# An antibody Fv at the surface of ribosomal protein L13

The starting design was an antibody Fv of 240 residues, modelled against 50S ribosomal protein L13.

Target sequence: MTIIKTHTGTVITKDGPQVKKLHQTVRMWVVGKNEFYHKGTGRRHFAENTRRRLLLDTIKPIGVKHV

Starting design: VH: QVQLQESGPGLVKPSETLSLTCTVSGGSSSGRIPHWGWIRQPPGKGLEWIGSIYSSGYTDYNPSLKSRVTISVDTSKNQFSLKMNSMTAADTAVYYCARIEIVRLGDDDSYETAVFQYWGQGTLVTVSS VL: QSALTQPPSVSGAPGQRVAISCTGSSAGNFENSDFHWYQQLPRTAPKLLIYGNDRRPSGVPDRFSGSQSGTSASLVITGLQPEDEADYFCQSFDISLEADVFGTGTKVTVL

In silico complex, binder last:
């Protein structure tokens, strides 16, 4: 079963900001394998490195055509 | 090496609260940040995860137990604890504490996974009427 | 915990190959999580055997191997030895529930 991405958001990485496609659960934004971020803080769930974060203010629905 | 030791009562009356403490000793030679979990195993049965607490303060609880479980950490004592309210006979089990480590699978921090790396020896908790 | 189903038992003669499946339900979001395997010898605590689907911790013999396909995982033991007689549990993370899930467990018997 293919999981459909519903949003985009910017993730701060060690190599700078990167735009990622997301889907969601009740408490998480999910990018892909082992890459999930808490909706409340944007911090990654399984992370030893706390610098990697999802910027919550950048999250937008996919398919929105407005400017 | 890292050692974990469960302590607490071996016998709990129905409807009472179980309180267990895990004491951590030994050096963490891996360099990894520790996170903590509780797992139980009814006699002769499989493993059931109870909950985890991460160094960030985030907690995850088994949805079937969440309403009656609290996990906490006391870093000054190298201890973490489990409280489980409203105990019943169905909660009779060996209770394990565990150290969770987040392990990097590749060169990029996008590939990390969490494992129950170190386990205590387990303590049997019996709920008896 | 029933979301990861394993066969209750498998058996083999010394030197043989056995495989243990770990099947995730479609309701759980296991495709985006790793699978890990734990060995539990009689009357002992579980011990990490395989992590990240296919990685072996130091000290685990290379006759143990793991793999993942979608929501399912497999543990393979080649060259089965008497000391491999134990219970084996897979484990993964259900992202939708934010819950660690252990498999139902498999008893390996060496004939």
């Amino acid at each position: 079963m293919t999981i459909i991405k519903t949003h985009t958001g910017t993730v701060i990485t060690k190599d700078g900001p990167q735009v990622k496609k997301l889907h969601q659960t009740v408490r998480m934004w999910v990018v892909g394998k082992n890459e999930f971020y808490h909706k409340g803080t944007g911090r990654r769930h399984f992370a030893e490195n706390t610098r990697r974060r999802l910027l919550l203010d950048t999250i937008k629905p996919i398919g929105v055509k407005h400017v | 090496q890292v050692q974990l030791q469960e302590s607490g009562p071996g016998l709990v009356k129905p409807s009472e609260t179980l309180s267990l403490t895990c004491t951590v000793s030994g050096g963490s030679s891996s360099g990894r940040i520790p996170h903590w979990g509780w797992i139980r195993q009814p006699p002769g049965k499989g493993l059931e995860w109870i909950g985890s607490i991460y160094s960030s303060g985030y907690t995850d609880y088994n949805p079937s137990l969440k309403s009656r479980v609290t996990i906490s950490v006391d870093t000054s004592k190298n201890q973490f604890s489990l409280k489980m309210n409203s105990m019943t006979a169905a909660d009779t089990a060996v209770y394990y504490c565990a150290r969770i480590e987040i392990v990097r699978l590749g060169d990029d921090d996008s590939y990390e996974t969490a494992v129950f790396q170190y386990w205590g020896q387990g303590t049997l908790v019996t709920v008896s009427s | 915990q029933s979301a990861l189903t394993q066969p209750p038992s498998v058996s083999g003669a010394p030197g043989q190959r056995v495989a243990i499946s770990c099947t995730g339900s479609s309701a759980g979001n296991f495709e985006n999580s790793d699978f890990h395997w734990y060995q539990q010898l009689p009357r002992t605590a579980p011990k990490l055997l395989i992590y990240g689907n296919d990685r072996r911790p130091s000290g685990v013999p290379d006759r143990f191997s793991g793999s993942q396909s979608g929501t399912s995982a497999s543990l393979v033991i080649t060259g089965l030895q008497p000391e491999d007689e134990a219970d084996y549990f897979c484990q993964s993370f259900d992202i939708s529930l934010e819950a660690d899930v252990f498999g139902t467990g498999t008893k390996v018997t060496v004939l």

Binder residues are marked HC (heavy chain) or LC (light chain), and unmarked residues belong to the target. Numbering runs sequentially along each chain and follows no antibody scheme.

The heavy chain lay mainly along the target loop from R44 to R52, where CDR-H3 met arginines with acidic side chains and F46 with nonpolar ones. The light chain covered the strand residues M28, V30 and F36, and formed salt bridges with nearby R27 and K33.

Each mutant was made from the best design so far, called the template. Nothing was measured in a laboratory: the structures and the effect of every substitution were computed.

## The CDR-L3 patch and the tip of CDR-H3

The substitution LC F93T replaced a CDR-L3 ring that rested against F36, H45 and F46. What it did to predicted binding was weaken it, and the template was kept. No reliable pose emerged for the mutant, so the threonine's contacts could not be read. A small polar side chain probably could not fill the space among those aromatic residues.

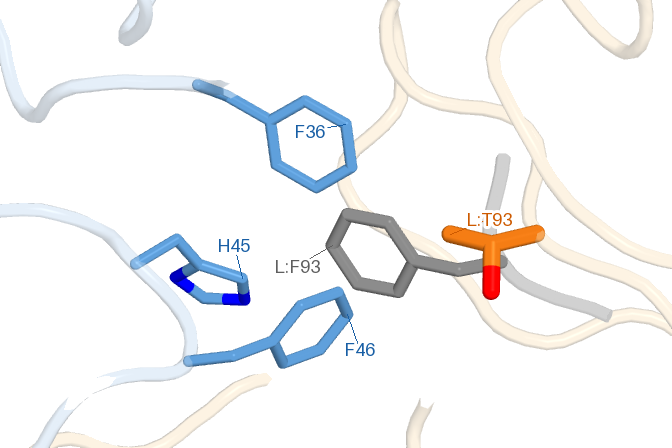
LC F93T beside target F36, H45 and F46, with the old side chain in gray, the new one in orange and target residues in blue. The close-ups each come from a single predicted structure, whose polar contacts are dashed; the text goes by what most predictions agree on, which may be fewer bonds.

In CDR-H3, HC D109E lengthened an aspartate that had a salt bridge with R52, a hydrogen bond to N49 and a backbone hydrogen bond to R44. Predicted affinity was retained, and the template stood. Glutamate kept both hydrogen bonds and leaned on N49 but lost the salt bridge, while HC E112 gained a backbone bond to R44. These changes may have cancelled out.

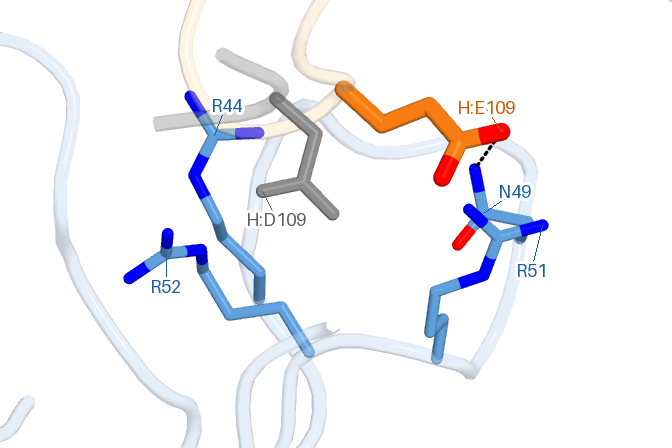
HC D109E with target R44, N49, R51 and R52.

LC E98Y removed the charge from a CDR-L3 residue that lay against R27 and M28 and formed a salt bridge with R27. With it, the modelled complex seemed just as tightly bound, and it was not adopted. Tyrosine gave up the salt bridge but extended its reach to H38 and H45, which lost their respective contacts with HC Y58 and HC D60. Broader packing apparently made up for the losses and no more.

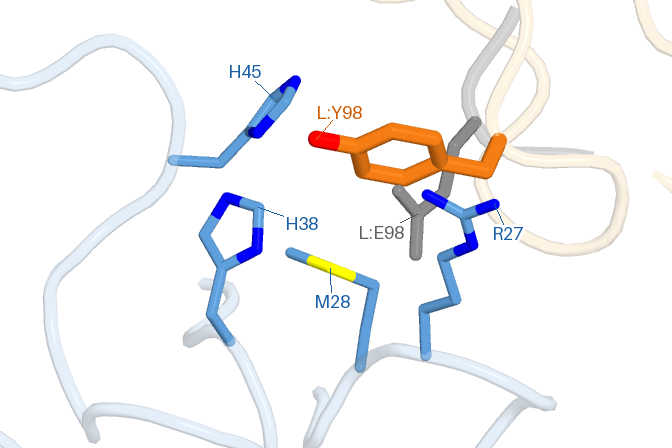
LC E98Y with target R27, M28, H38 and H45.

## The light chain along the target's strands

LC N32S shortened a CDR-L1 residue that touched V30 and G32 and shared a backbone-to-backbone hydrogen bond with N34. This left predicted binding as it was, and the template too. Serine lost the packing but kept the bond, which needs no particular side chain. New contacts from LC I95 to T25 and from LC E98 to the R27 backbone may have compensated.

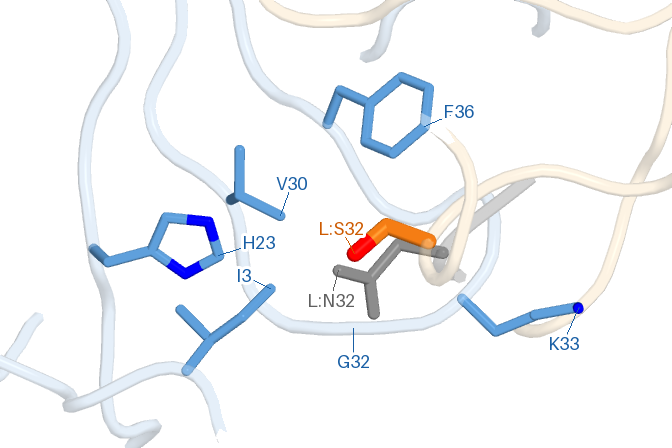
LC N32S among target residues including V30, G32 and K33.

Nearby, LC N29T altered an asparagine that only grazed I3 and H23. Computed affinity stayed level with that of the template, which was kept. Threonine made no lasting contact with the target, although LC I95 settled against T25. The asparagine had probably contributed little.

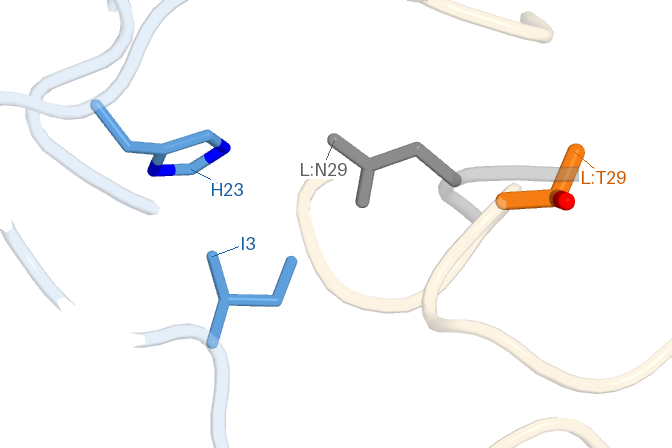
LC N29T with target I3 and H23.

LC E98D shortened the glutamate that touched M28 and paired with R27, while preserving its charge. The predicted complex appeared no tighter and no looser, so the glutamate stayed. Aspartate held the salt bridge with R27 but no longer reached M28. Together with the tyrosine mutant, this suggested a tolerant position, where either charge pairing or broad packing would serve.

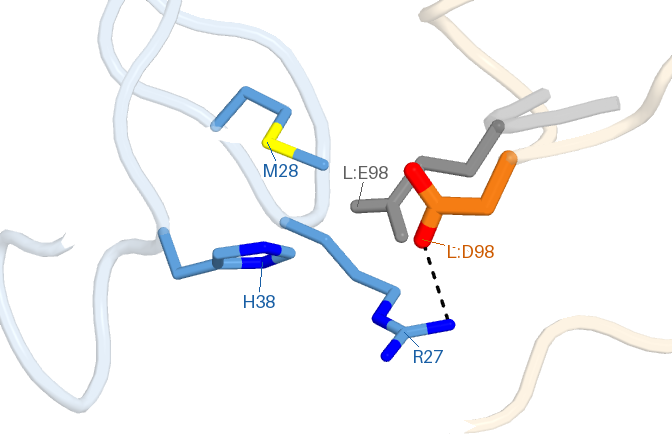
LC E98D with target R27, M28 and H38.

LC N32L put a hydrophobic side chain of similar size in place of the asparagine lying on V30 and G32. Its effect was to strengthen predicted binding, and the mutant became the template. Leucine kept the backbone bond with N34 and nestled against I3, G32 and K33. Since serine had made no difference, the gain plausibly came from added nonpolar surface, which suits an isoleucine and the hydrocarbon stem of a lysine.

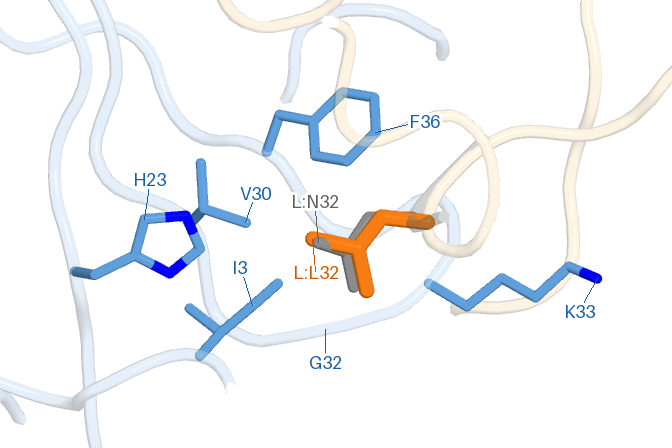
LC N32L among target residues including I3, V30, G32 and K33.

## The rim around target F46

In CDR-H2, HC Y54F removed the hydroxyl from a ring that contacted H45 and F46 in this template. Predicted affinity was unchanged, and the tyrosine was retained. Phenylalanine stayed against H45 but lost touch with F46. Neither the hydroxyl nor that particular contact seemed to matter much.

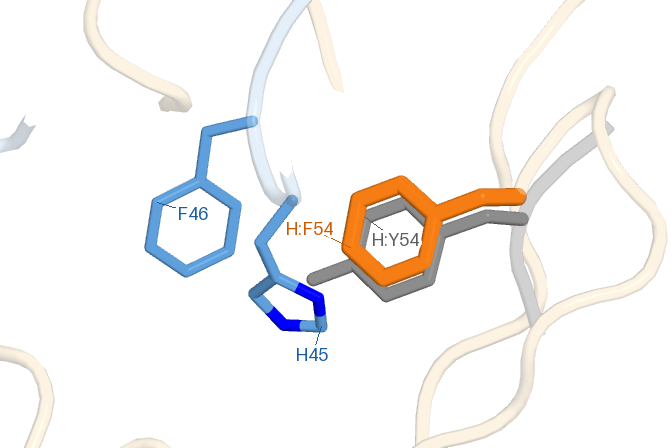
HC Y54F with target H45 and F46.

HC E112T replaced a CDR-H3 glutamate that formed a salt bridge with R44 and rested on A47. With this substitution, the modelled complex seemed more tightly bound, and it was carried forward. Threonine hydrogen-bonded to the backbone of F46 and used its own backbone to bond with N34, while HC Y58 gained contact with M28. A short side chain fastened to the target's main chain may have been worth more than a flexible ion pair competing with water.

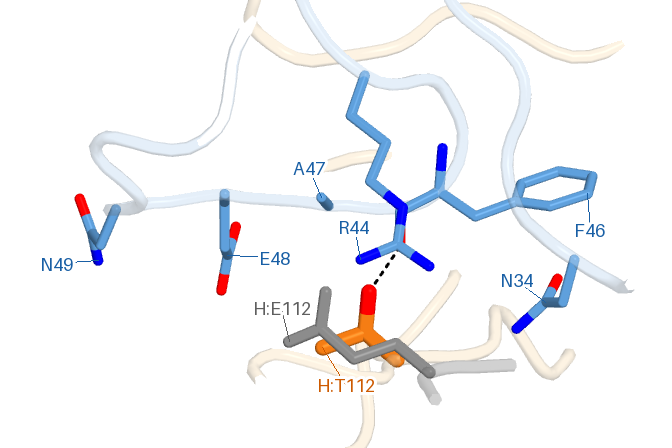
HC E112T among target residues including N34, R44, F46 and A47.

In CDR-H1, HC H35Y enlarged a histidine that was hydrogen-bonded to E48. It weakened predicted binding and was set aside. Tyrosine pressed against F46, but the bond to E48 disappeared, as did the contact of HC I102 with E48 and the bond from HC T112 to N34. The larger ring probably both removed a good polar partner and unsettled CDR-H3.

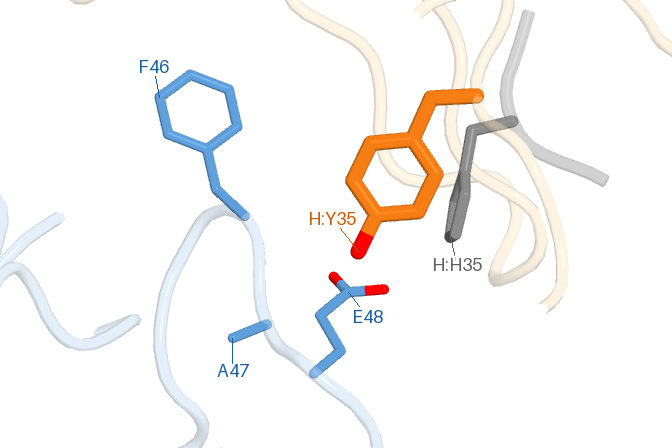
HC H35Y with target F46, A47 and E48.

A double mutant combined HC T59P in CDR-H2 with LC S33R in CDR-L1, where the original residues made backbone hydrogen bonds to R27 and K33, respectively. Predicted affinity fell far below the template's, and neither substitution was kept. Proline preserved the bond to R27, while arginine bonded to N34 and the K33 backbone and extended to F36 and F46. HC Y58 came away from R27 and M28, and HC T112 lost N34. Proline may have distorted its loop, or arginine may have crowded the aromatic patch with a bulky charge, but the two effects could not be separated.

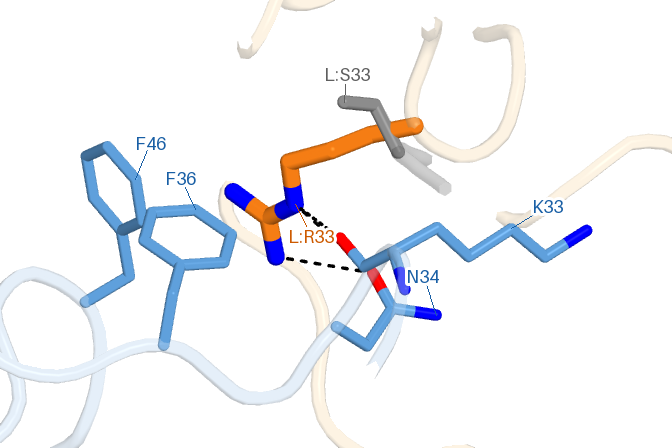
LC S33R with target K33, N34, F36 and F46.

LC F93T was then made in the current template, where the ring touched M28 as well as F36, H45 and F46. The modelled complex seemed far more loosely bound, and the phenylalanine stayed. Threonine found no stable contact, and HC D60 lost its hydrogen bond to H45. Losses in two backgrounds argued that this hydrophobic cluster needed a large ring to fill it.

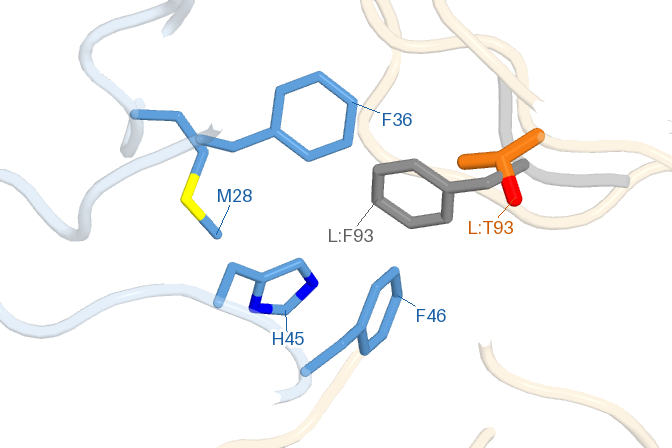
LC F93T with target M28, F36, H45 and F46.

## CDR-H2 and the light-chain loops

HC S56Y placed a large aromatic side chain where serine had made no persistent contact with the target. This strengthened predicted binding and gave a new template. Tyrosine lay against R43 and H45 and hydrogen-bonded to H45 and the backbone of F46. HC Y111 lost contact with N34, and LC F93 with H45, but bridging a gap with both a ring and a hydroxyl apparently outweighed those costs.

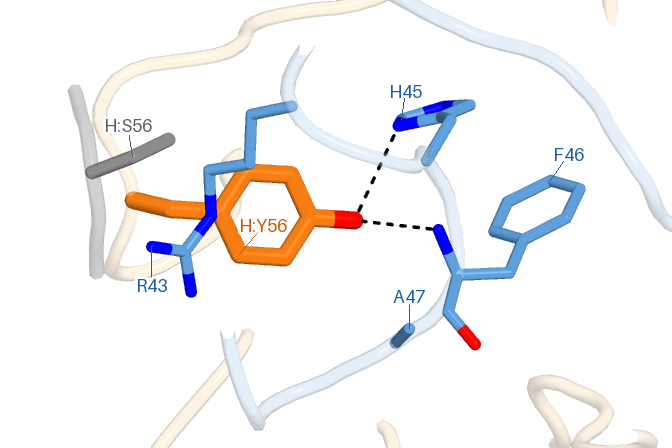
HC S56Y with target R43, H45, F46 and A47.

HC Y58F was paired with LC F30G. The heavy-chain tyrosine had touched R27, M28, H38 and H45, whereas the light-chain phenylalanine had no regular partner on the target. Predicted affinity improved over the template, and both substitutions were carried forward. HC F58 now sat against H38, R43 and H45. The light chain shifted too: LC E31 bonded to H23, LC S33 bonded to the K33 backbone and LC I95 met K33, while LC L32 let go of I3, G32 and N34. The gain could have come from the resettled ring, from glycine letting CDR-L1 change shape, or from both.

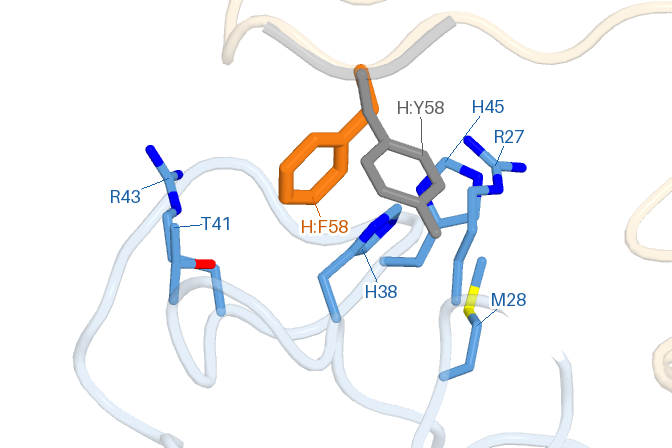
HC Y58F with target R27, M28, H38, T41, R43 and H45.

LC I95V trimmed one carbon from a CDR-L3 side chain lodged against V30, K33 and F36. The computed complex seemed just as tightly bound, and the template was unchanged. Valine kept V30 and F36 but not K33; elsewhere, LC S33 gained a hydrogen bond to N34 and LC E31 left I3. Either branched hydrophobe appeared able to cover this strand surface.

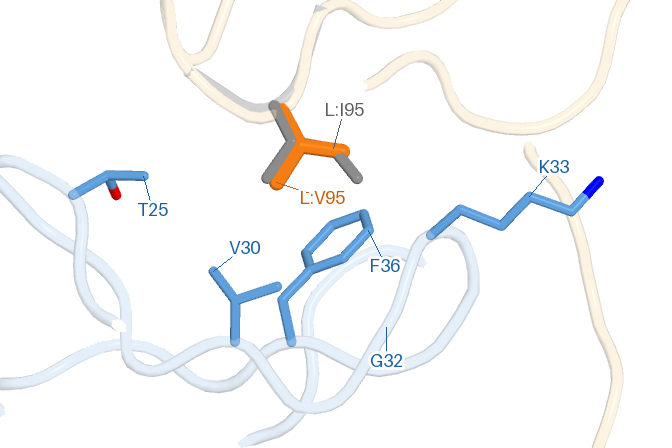
LC I95V among target residues including V30, K33 and F36.

## The edges of the interface

HC T59L changed the threonine whose backbone bonded to R27. It left predicted binding where it was and was not taken up. Leucine made the same bond, as proline had, consistent with a contact that depended on the main chain. This did not settle whether proline had harmed the earlier double mutant, since leucine constrains a backbone much less.

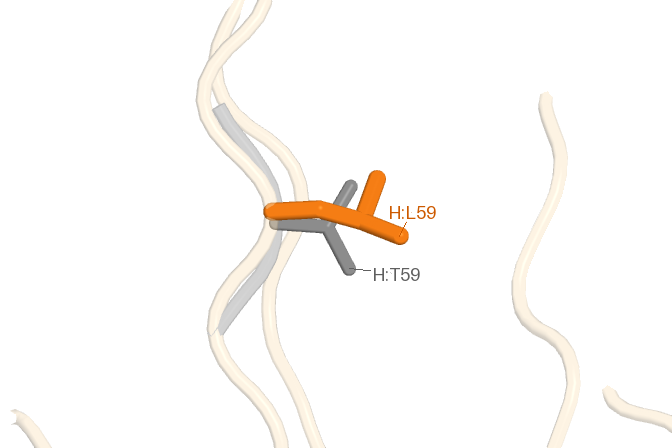
HC T59L, with no target residue near enough to be drawn.

HC R32L removed a CDR-H1 arginine that had touched E48 in the starting design but no longer engaged the target consistently. Predicted affinity was retained, as was the template. Leucine found no steady partner either, which probably explained why the loss of charge mattered so little.

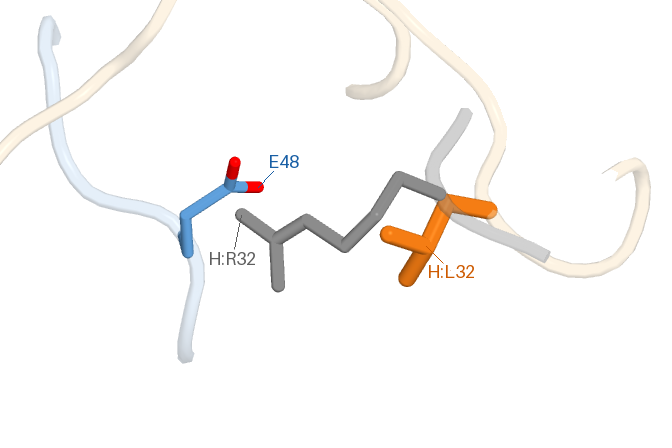
HC R32L with target E48.

LC E31L replaced a CDR-L1 glutamate that rested on I3 and hydrogen-bonded to H23. The modelled complex seemed about as tightly bound as before, and the glutamate stayed. Leucine only brushed H23, V30, G32 and K33. No firm contact replaced those lost, so the glutamate's interactions had perhaps been worth little.

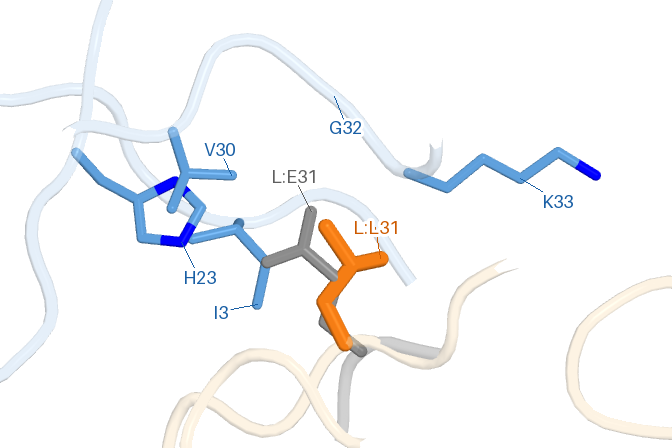
LC E31L with target I3, H23, V30, G32 and K33.

## The interface as a whole

The best design carried HC S56Y, HC Y58F, HC E112T, LC F30G and LC N32L. It was predicted to bind far better than the starting design, and its interface was modelled with confidence.

Final design: VH: QVQLQESGPGLVKPSETLSLTCTVSGGSSSGRIPHWGWIRQPPGKGLEWIGSIYSYGFTDYNPSLKSRVTISVDTSKNQFSLKMNSMTAADTAVYYCARIEIVRLGDDDSYTTAVFQYWGQGTLVTVSS VL: QSALTQPPSVSGAPGQRVAISCTGSSAGNGELSDFHWYQQLPRTAPKLLIYGNDRRPSGVPDRFSGSQSGTSASLVITGLQPEDEADYFCQSFDISLEADVFGTGTKVTVL

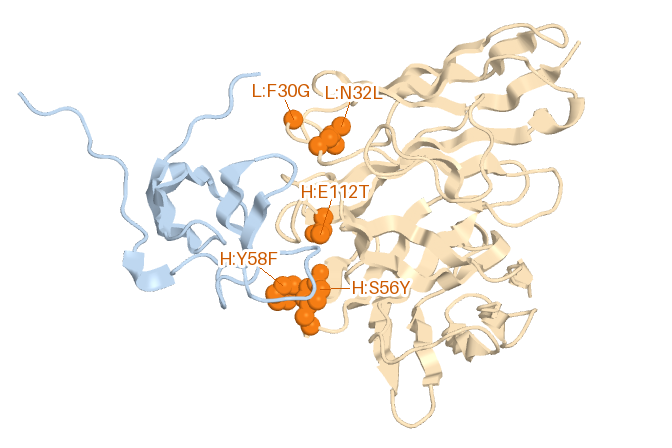
The whole final complex, with the target in pale blue, the binder in pale orange and side chains that differ from the start as orange spheres.

The predictions favored a binder that surrounded the target's aromatic residues with rings of its own: LC F93 against F36 and F46, and HC Y54, HC Y56 and HC F58 around H45. Nonpolar side chains completed the cover, with HC I102 and HC A114 on F46, and isoleucine or valine at LC 95 on V30 and F36. Leucine was preferred at LC 32 when introduced, although its contacts did not persist.

The favored polar groups were a histidine at HC 35 for E48, and hydroxyl-bearing side chains at HC 56 and HC 112 for the F46 backbone. HC D60 and LC E98 paired with R27, but the individual salt bridges tested were replaceable, and substitutions at the edges mostly changed little. The predictions argued against a small polar residue at LC 93, a bulkier ring at HC 35, and the combination of proline at HC 59 with arginine at LC 33.